Biochemist: The target is a DUF2384 domain-containing protein from Burkholderia: MDPDTTHTSTPPSSLDQFISSLNDPGGANSMISARRFAVALQIDMPTLAQLAGVDRNAVRSERMQRFLQDAIKVIQAAADVSGDVQRALSWYRNEPLSTFDDKTAEQLVSDGRADDLLRYIFALREGAAG

The starting design is a 68-residue minibinder: SSRYERARAAFEQFWRLYRRTRDPDAVLEEFRRQGVSPAILREVLRRLEIFAPSVAPEAIEAFRRYLQ

The predicted pose of the binder on its target:
Amino acid sequence: MDPDTTHTSTPPSSLDQFISSLNDPGGANSMISARRFAVALQIDMPTLAQLAGVDRNAVRSERMQRFLQDAIKVIQAAADVSGDVQRALSWYRNEPLSTFDDKTAEQLVSDGRADDLLRYIFALREGAAG
Amino acid sequence: SSRYERARAAFEQFWRLYRRTRDPDAVLEEFRRQGVSPAILREVLRRLEIFAPSVAPEAIEAFRRYLQ
Repeated sequence: MDPDTTHTSTPPSSLDQFISSLNDPGGANSMISARRFAVALQIDMPTLAQLAGVDRNAVRSERMQRFLQDAIKVIQAAADVSGDVQRALSWYRNEPLSTFDDKTAEQLVSDGRADDLLRYIFALREGAAG
Repeated sequence: SSRYERARAAFEQFWRLYRRTRDPDAVLEEFRRQGVSPAILREVLRRLEIFAPSVAPEAIEAFRRYLQ
């Protein structure tokens, strides 16, 4: 499916555009740009480092990469179920999840609980579990 | 398309309509007019409860009332 529009200040309009916008141009093929991720989520780099549990000088570290991969998996799963990448990003940052003690998806990923959250989201694919 | 895909599409349609109307009862009336099944509406409600309890609590209440 082709994206509908792309503008200089327009956020990504599809999941594919979101994922491709995060490639690190100076890194290995599978590297995710922490900076581009922070821009996409509208947070600053010190905040991203704190969420990932890394020093601000370690933003290219393996720990940062694992955090980014987990975050992207959760955002991708939410966007797939909801059909809207921008809504998934807002949910990831802002929605307290009562099932998880009112933590946001962002906080759960920061806590190392991305797999628990993915299982929760994937239950909607089965059409029964909530 | 599958029930999953129909529910996903209906959830996208909910947001398009709700953004314009700001009225979840108007969205429900449009879904009724389109013939959207109660089963799909329940899947929309489940997605609202997961993805929008803070953003659209009035929509959750309206869908719950409609589906009683």

How does it sit?

Structural biologist: From the binder's first helix, Y4, R8, F11, E12 and W15 meet the target around D80 to R87. From its third helix, R47, I50 and F51 face a largely hydrophobic surface including target V81, W91, Y120 and L124, and the following loop meets target E95. Every residue we discuss numbered above 68 is the target's. All structures and outcomes here are computed predictions about the interface, not measurements.

Biochemist: The first trial is R to L at position 47, where arginine touches target V81 and hydrogen-bonds to its backbone. What happens?

Structural biologist: It ranks worse than the start, which remains the parent sequence, the one each new mutation is made on. The variant cannot be placed reliably, but leucine may give up the hydrogen bond without enough packing in return.

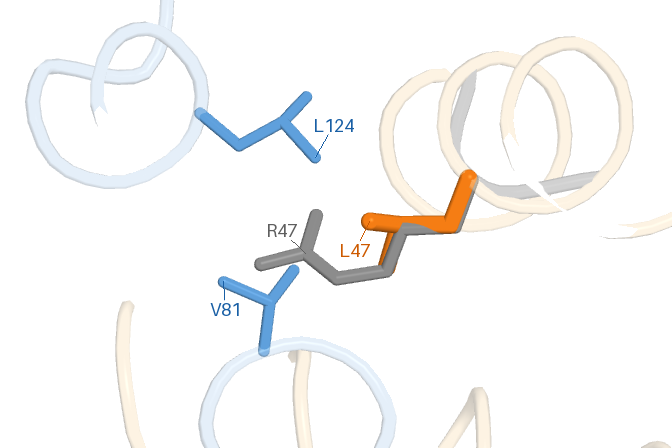
R to L at position 47, overlaid on the parent's pose, with the old side chain gray, the new one orange and target V81 and L124 blue. These views use one predicted model apiece and draw its polar contacts as dashes; a bond that most other predictions lack is treated as absent in the text.

Biochemist: In the loop, binder S54 hydrogen-bonds to target E95 through both backbone and side chain. What about S to K at position 54?

Structural biologist: Predicted affinity is far lower, and no dependable pose emerges. Lysine could in principle pair with glutamate, so its length may be the trouble.

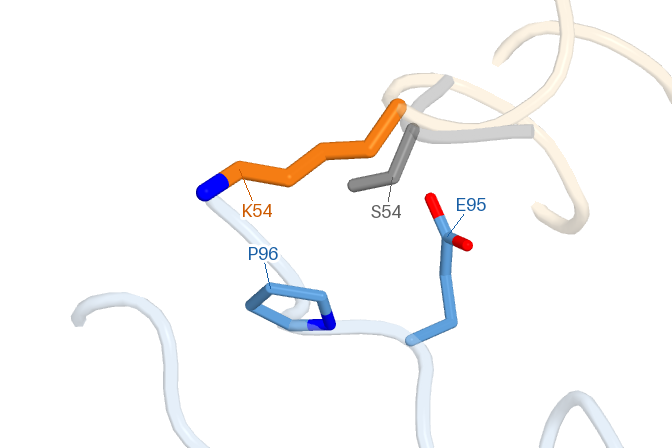
S to K at position 54, beside target E95 and P96.

Biochemist: And S to L at position 54, putting an uncharged side chain by E95?

Structural biologist: That also ranks far worse, with its placement uncertain. The shared feature is bulk, which suggests space is tight here.

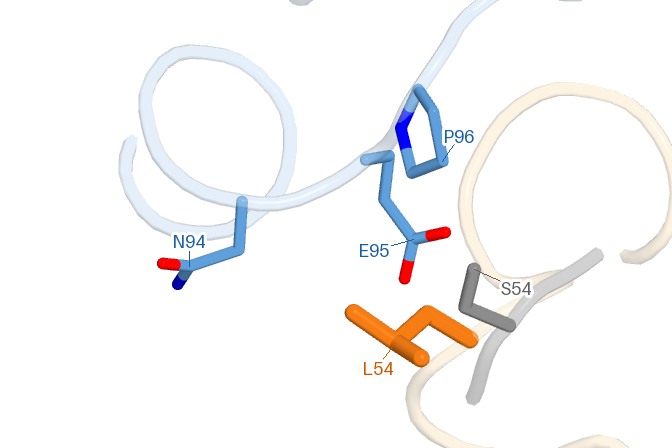
S to L at position 54, with target N94, E95 and P96.

Biochemist: Binder R8 touches target D80 and G83 and bonds to the D80 backbone. How does R to Y at position 8 fare?

Structural biologist: It is expected to be a weaker binder. There is no trustworthy pose to inspect, though a rigid ring may be unable to reproduce arginine's hydrogen bond.

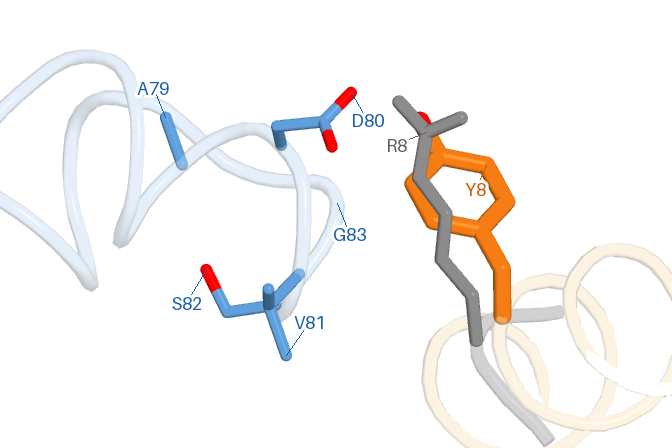
R to Y at position 8, near target A79 through G83.

Biochemist: What of R to K at position 19, a first-helix site with no consistent target contact?

Structural biologist: It ranks about the same and is not kept. Lysine finds no lasting partner either, and it preserves the charge.

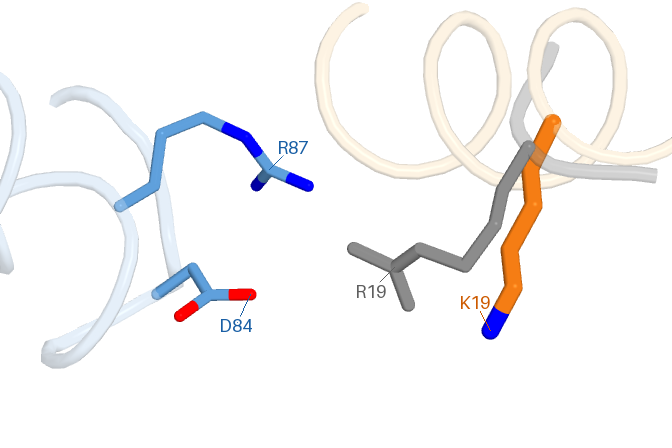
R to K at position 19, with target D84 and R87.

Biochemist: Back to the arginine against target V81. What does R to F at position 47 do?

Structural biologist: This variant is predicted to bind more tightly and becomes the parent sequence. The ring lies against target V81 and L124, and binder R8 and F11 now reach V81 too. Hydrogen bonds from position 47 to V81 and from binder Y4 to D80 go, but a broad ring probably repays that by covering hydrophobic surface better than leucine could.

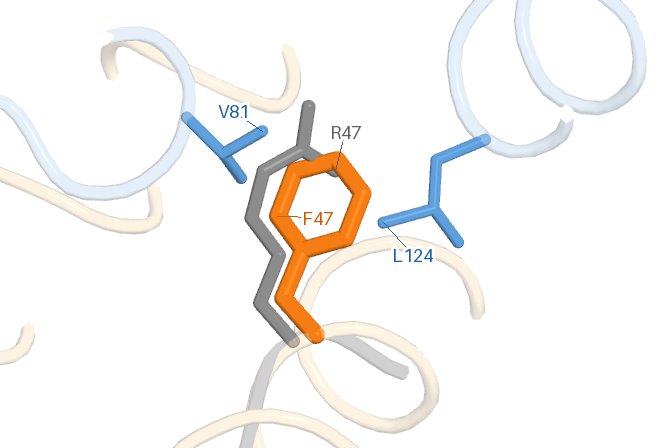
R to F at position 47, with target V81 and L124.

Biochemist: One turn along, binder I50 touches target Y120 and L124, with a backbone hydrogen bond to W91. What about I to F at position 50?

Structural biologist: It ranks far better and is carried forward. Phenylalanine keeps those contacts and adds packing against target W91, L97, F100, L117 and I121, apparently filling a hydrophobic pocket that isoleucine only bordered. Elsewhere, binder E43 gains a hydrogen bond to the A128 backbone, while R8 loses its bond to D80.

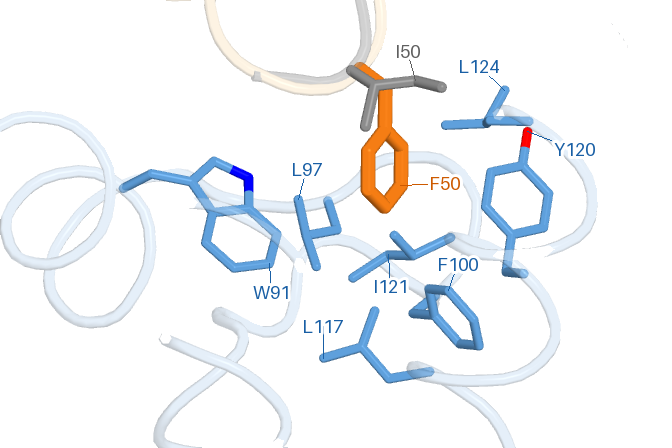
I to F at position 50, among target W91, L97, F100, L117, Y120, I121 and L124.

Biochemist: Next come R to N at position 19 and F to L at position 51. R19 has no steady partner, while F51 sits against target A78, V81, W91 and I121.

Structural biologist: The pair is predicted to bind far more weakly. N19 only grazes target R87, and L51 touches V81, S82 and W91 but misses A78 and I121. I suspect the lost ring, though this trial cannot separate the mutations.

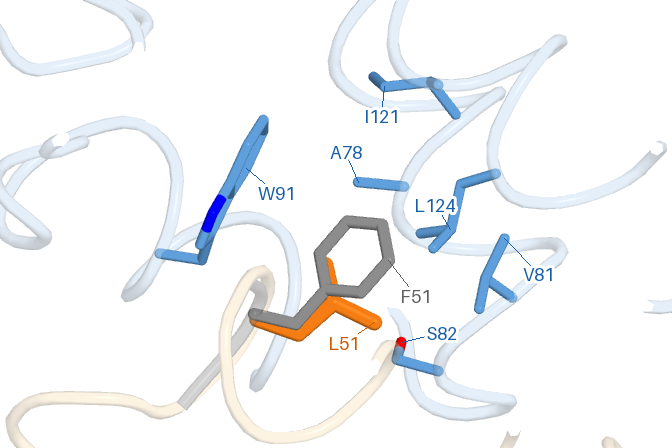
F to L at position 51, with target A78, V81, S82, W91, I121 and L124.

Biochemist: Suppose we combine F to Y at position 47, which covers target V81 and L124, with F to L at position 50, in the pocket?

Structural biologist: Predicted affinity is much lower. Y47 retains only V81, and the L50 side chain reaches just Y120 and L124, as isoleucine did. An underfilled pocket is a plausible cause, but the new hydroxyl may contribute.

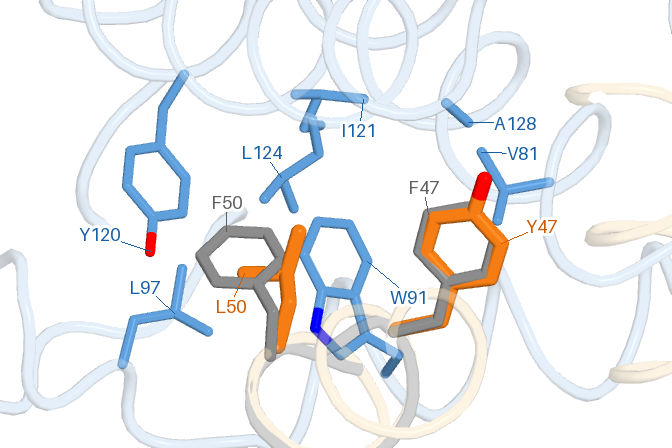
F to Y at position 47 and F to L at position 50, with target residues including V81, W91, Y120 and L124.

Biochemist: Binder Y4 now bonds to target R125 and touches A128 and A129. What about Y to D at position 4, with F to W at position 50 in the pocket?

Structural biologist: That ranks far worse and gives no reliable pose. Tryptophan may be too large, and aspartate may forfeit tyrosine's contacts. Either could account for it.

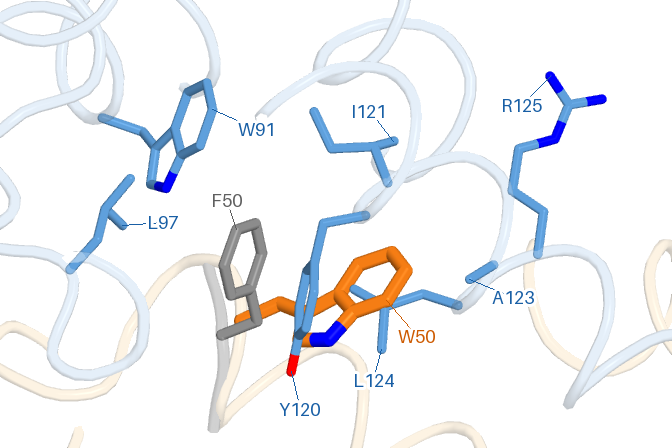
F to W at position 50, overlaid on the parent's pose, with target residues including W91, L97, Y120 and L124.

Biochemist: Then S to R at position 54, replacing the serine bonded to target E95?

Structural biologist: It is expected to be a much weaker binder. Arginine keeps the backbone bond and lies along E95 and P96 without forming a salt bridge. Binder F50 loses target L117 and F51 loses I121, so bulk in the loop may unsettle the neighboring rings.

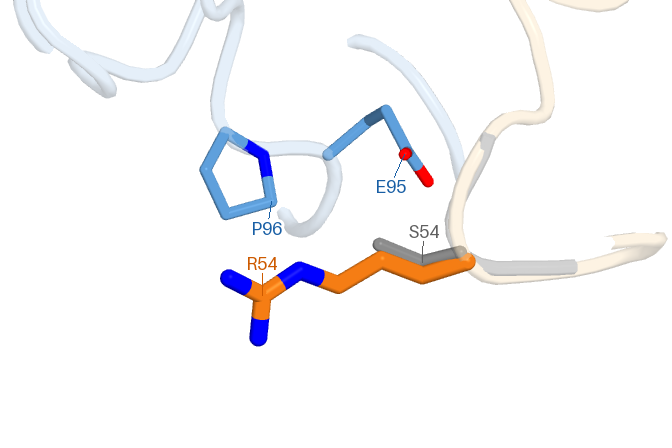
S to R at position 54, beside target E95 and P96.

Biochemist: F to Y at position 50 adds just a hydroxyl to the ring among target W91, L97 and L117. How does that rank?

Structural biologist: Far worse than the parent sequence. Its placement is uncertain, but burying a hydroxyl without a hydrogen-bond partner is costly, and this pocket may offer none.

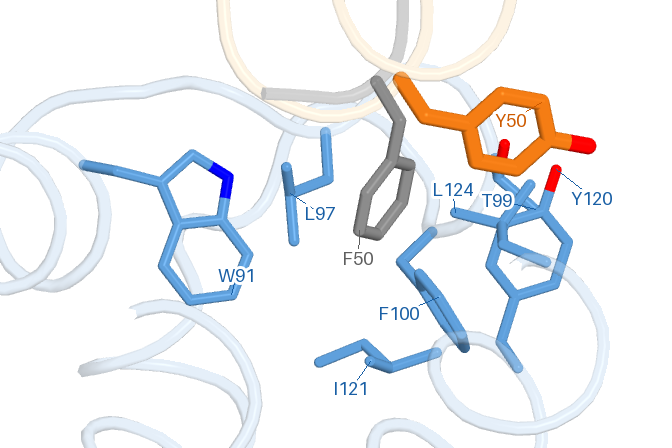
F to Y at position 50, overlaid on the parent's pose, with target residues including W91, L97, F100 and Y120.

Biochemist: Now E to Q at position 12, with R to D at position 19. E12 touches target G83, and R19 still lacks a regular contact.

Structural biologist: Predicted affinity is higher, and both mutations join the parent sequence. Q12 bonds to the target V81 backbone and touches S82 and G83, while D19 forms a salt bridge with R87. Binder R8 regains its D80 bond, although F50 loses its W91 bond and F100 contact. Better polar matching is the likely reason, with neither mutation tested alone.

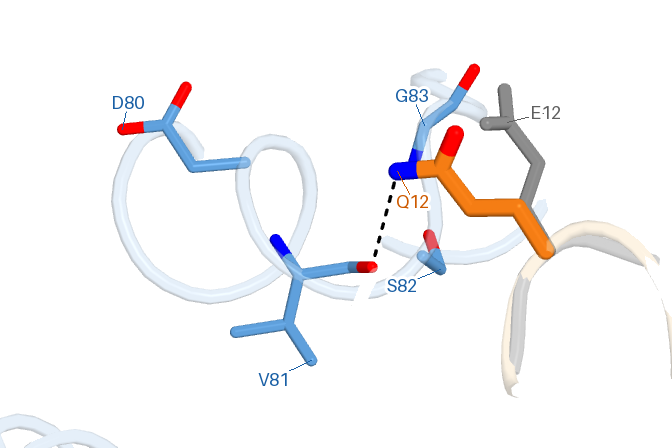
E to Q at position 12, with target D80 through G83.

Biochemist: Binder F11 rests on target V81 and S82. What follows from F to V at position 11?

Structural biologist: Predicted affinity is essentially unchanged, so F11 stays. Valine still touches V81, suggesting that a ring is dispensable here.

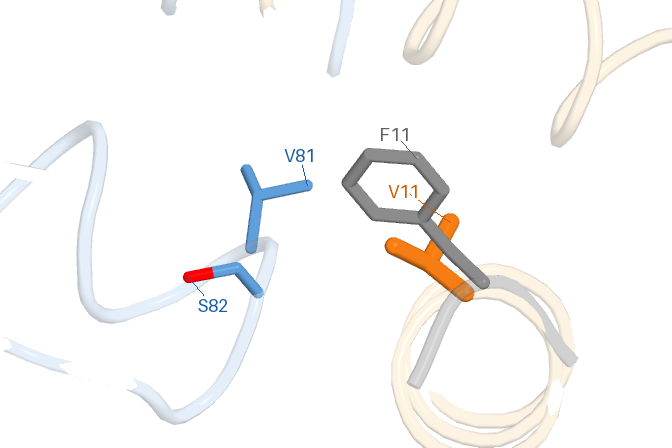
F to V at position 11, with target V81 and S82.

Biochemist: And F to S at position 51, replacing the ring against target A78, V81, W91 and I121?

Structural biologist: It is predicted to bind far more weakly. Serine merely brushes W91 and E95, and binder Y4 and Q12 lose their hydrogen bonds. This single mutation suggests that F51 both covers hydrophobic surface and steadies the wider interface.

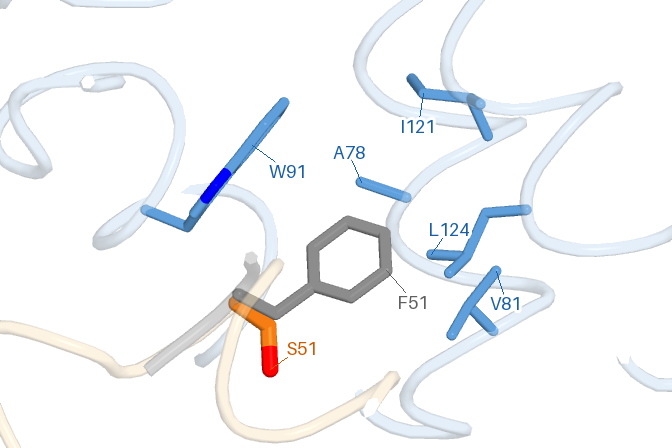
F to S at position 51, with target A78, V81, W91, I121 and L124.

Biochemist: Binder A7 hardly reaches target A128. What if A to Y at position 7 accompanies F to L at position 51, on that same hydrophobic patch?

Structural biologist: The combination ranks worse. Y7 only skims target V81, and L51 holds just W91. The tyrosine seems not to make up for the lost packing, though its own effect is unresolved.

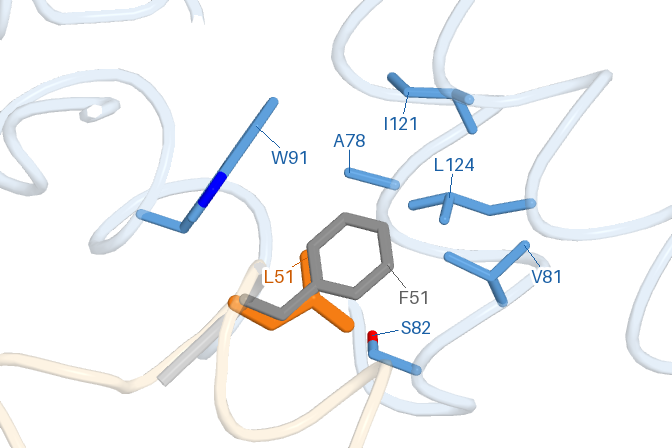
F to L at position 51, with target A78, V81, S82, W91, I121 and L124.

Biochemist: What about S to G at position 54, removing the side chain that bonds to target E95?

Structural biologist: It ranks about level with the parent sequence, which keeps serine. Glycine preserves the backbone bond to E95. Set beside lysine, leucine and arginine, this implies that smallness matters more than the hydroxyl.

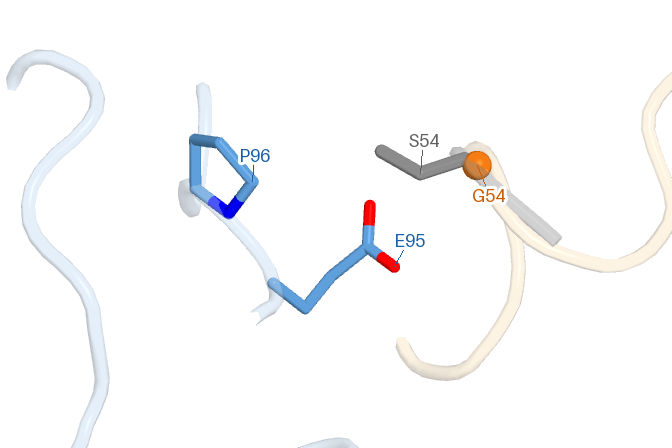
S to G at position 54, beside target E95 and P96.

Biochemist: Binder R3 lies along target A128 to G130 and bonds to the A128 backbone. How does R to W at position 3 do?

Structural biologist: It is expected to bind about as well, and is not adopted. Tryptophan makes only glancing contact with target R125 to G127. Binder R46 gains a bond to the G127 backbone while R8 loses its D80 bond, so these peripheral contacts may be interchangeable.

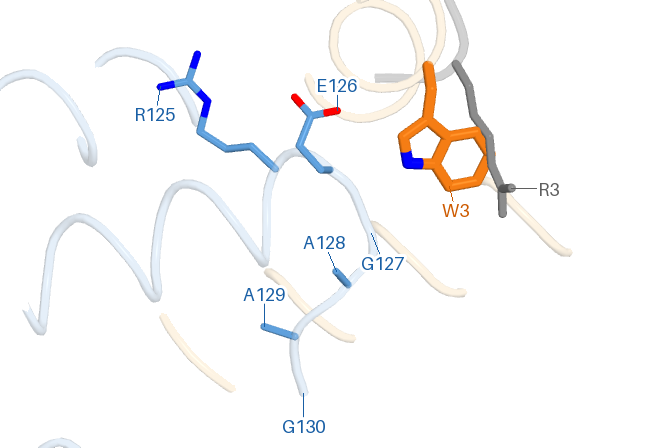
R to W at position 3, with target R125 through G130.

Biochemist: And W to Y at position 15, where tryptophan leans on target R87?

Structural biologist: The ranking hardly moves, and W15 stays. Tyrosine touches both R87 and S82, so either ring appears to serve.

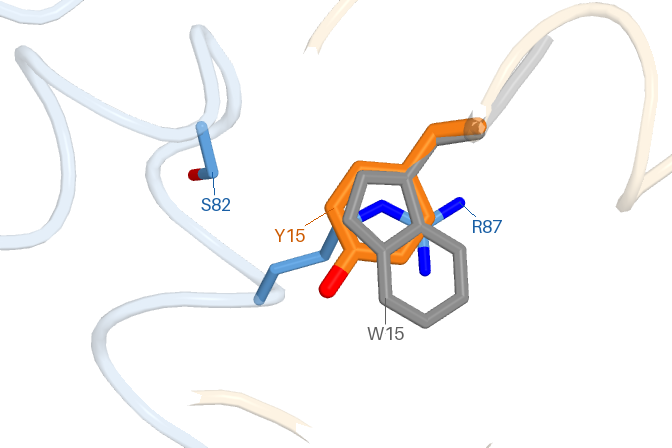
W to Y at position 15, with target S82 and R87.

Biochemist: Which design ranks best overall?

Structural biologist: The one with E to Q at position 12, R to D at position 19, R to F at position 47 and I to F at position 50. It ranks far better than the start, with a confidently predicted interface: SSRYERARAAFQQFWRLYDRTRDPDAVLEEFRRQGVSPAILREVLRFLEFFAPSVAPEAIEAFRRYLQ

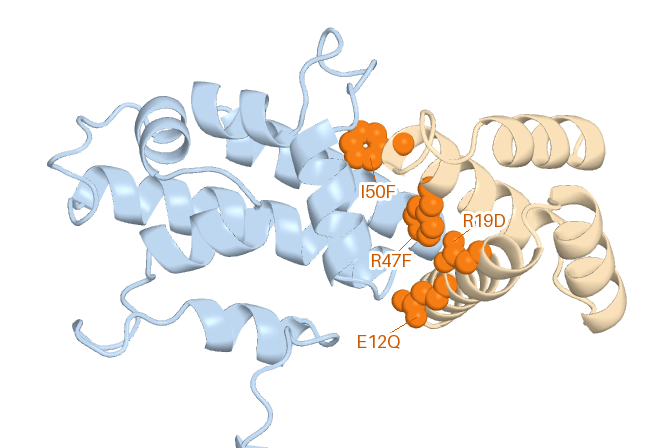
The final complex, with the target pale blue, the binder pale orange and side chains that differ from the start as orange spheres.

Biochemist: So what does this target want from a binder?

Structural biologist: The predictions favor a core of phenylalanines on the third helix: F47 over target V81 and L124, F50 in the pocket lined by W91, L97, L117, Y120 and I121, and F51 against A78, V81 and W91. They favor a small residue at position 54, serine or glycine, whose backbone bonds to target E95. On the first helix, they favor R8 and the pairing of Q12 with D19, reaching the target backbone at D80 and V81 and the charge of R87. Positions 3, 11 and 15 tolerate the replacements tried. What they disfavor is bulk at 54, tyrosine at 8, leucine at 47, a smaller side chain at 50 or 51, and a hydroxyl on the ring at 50.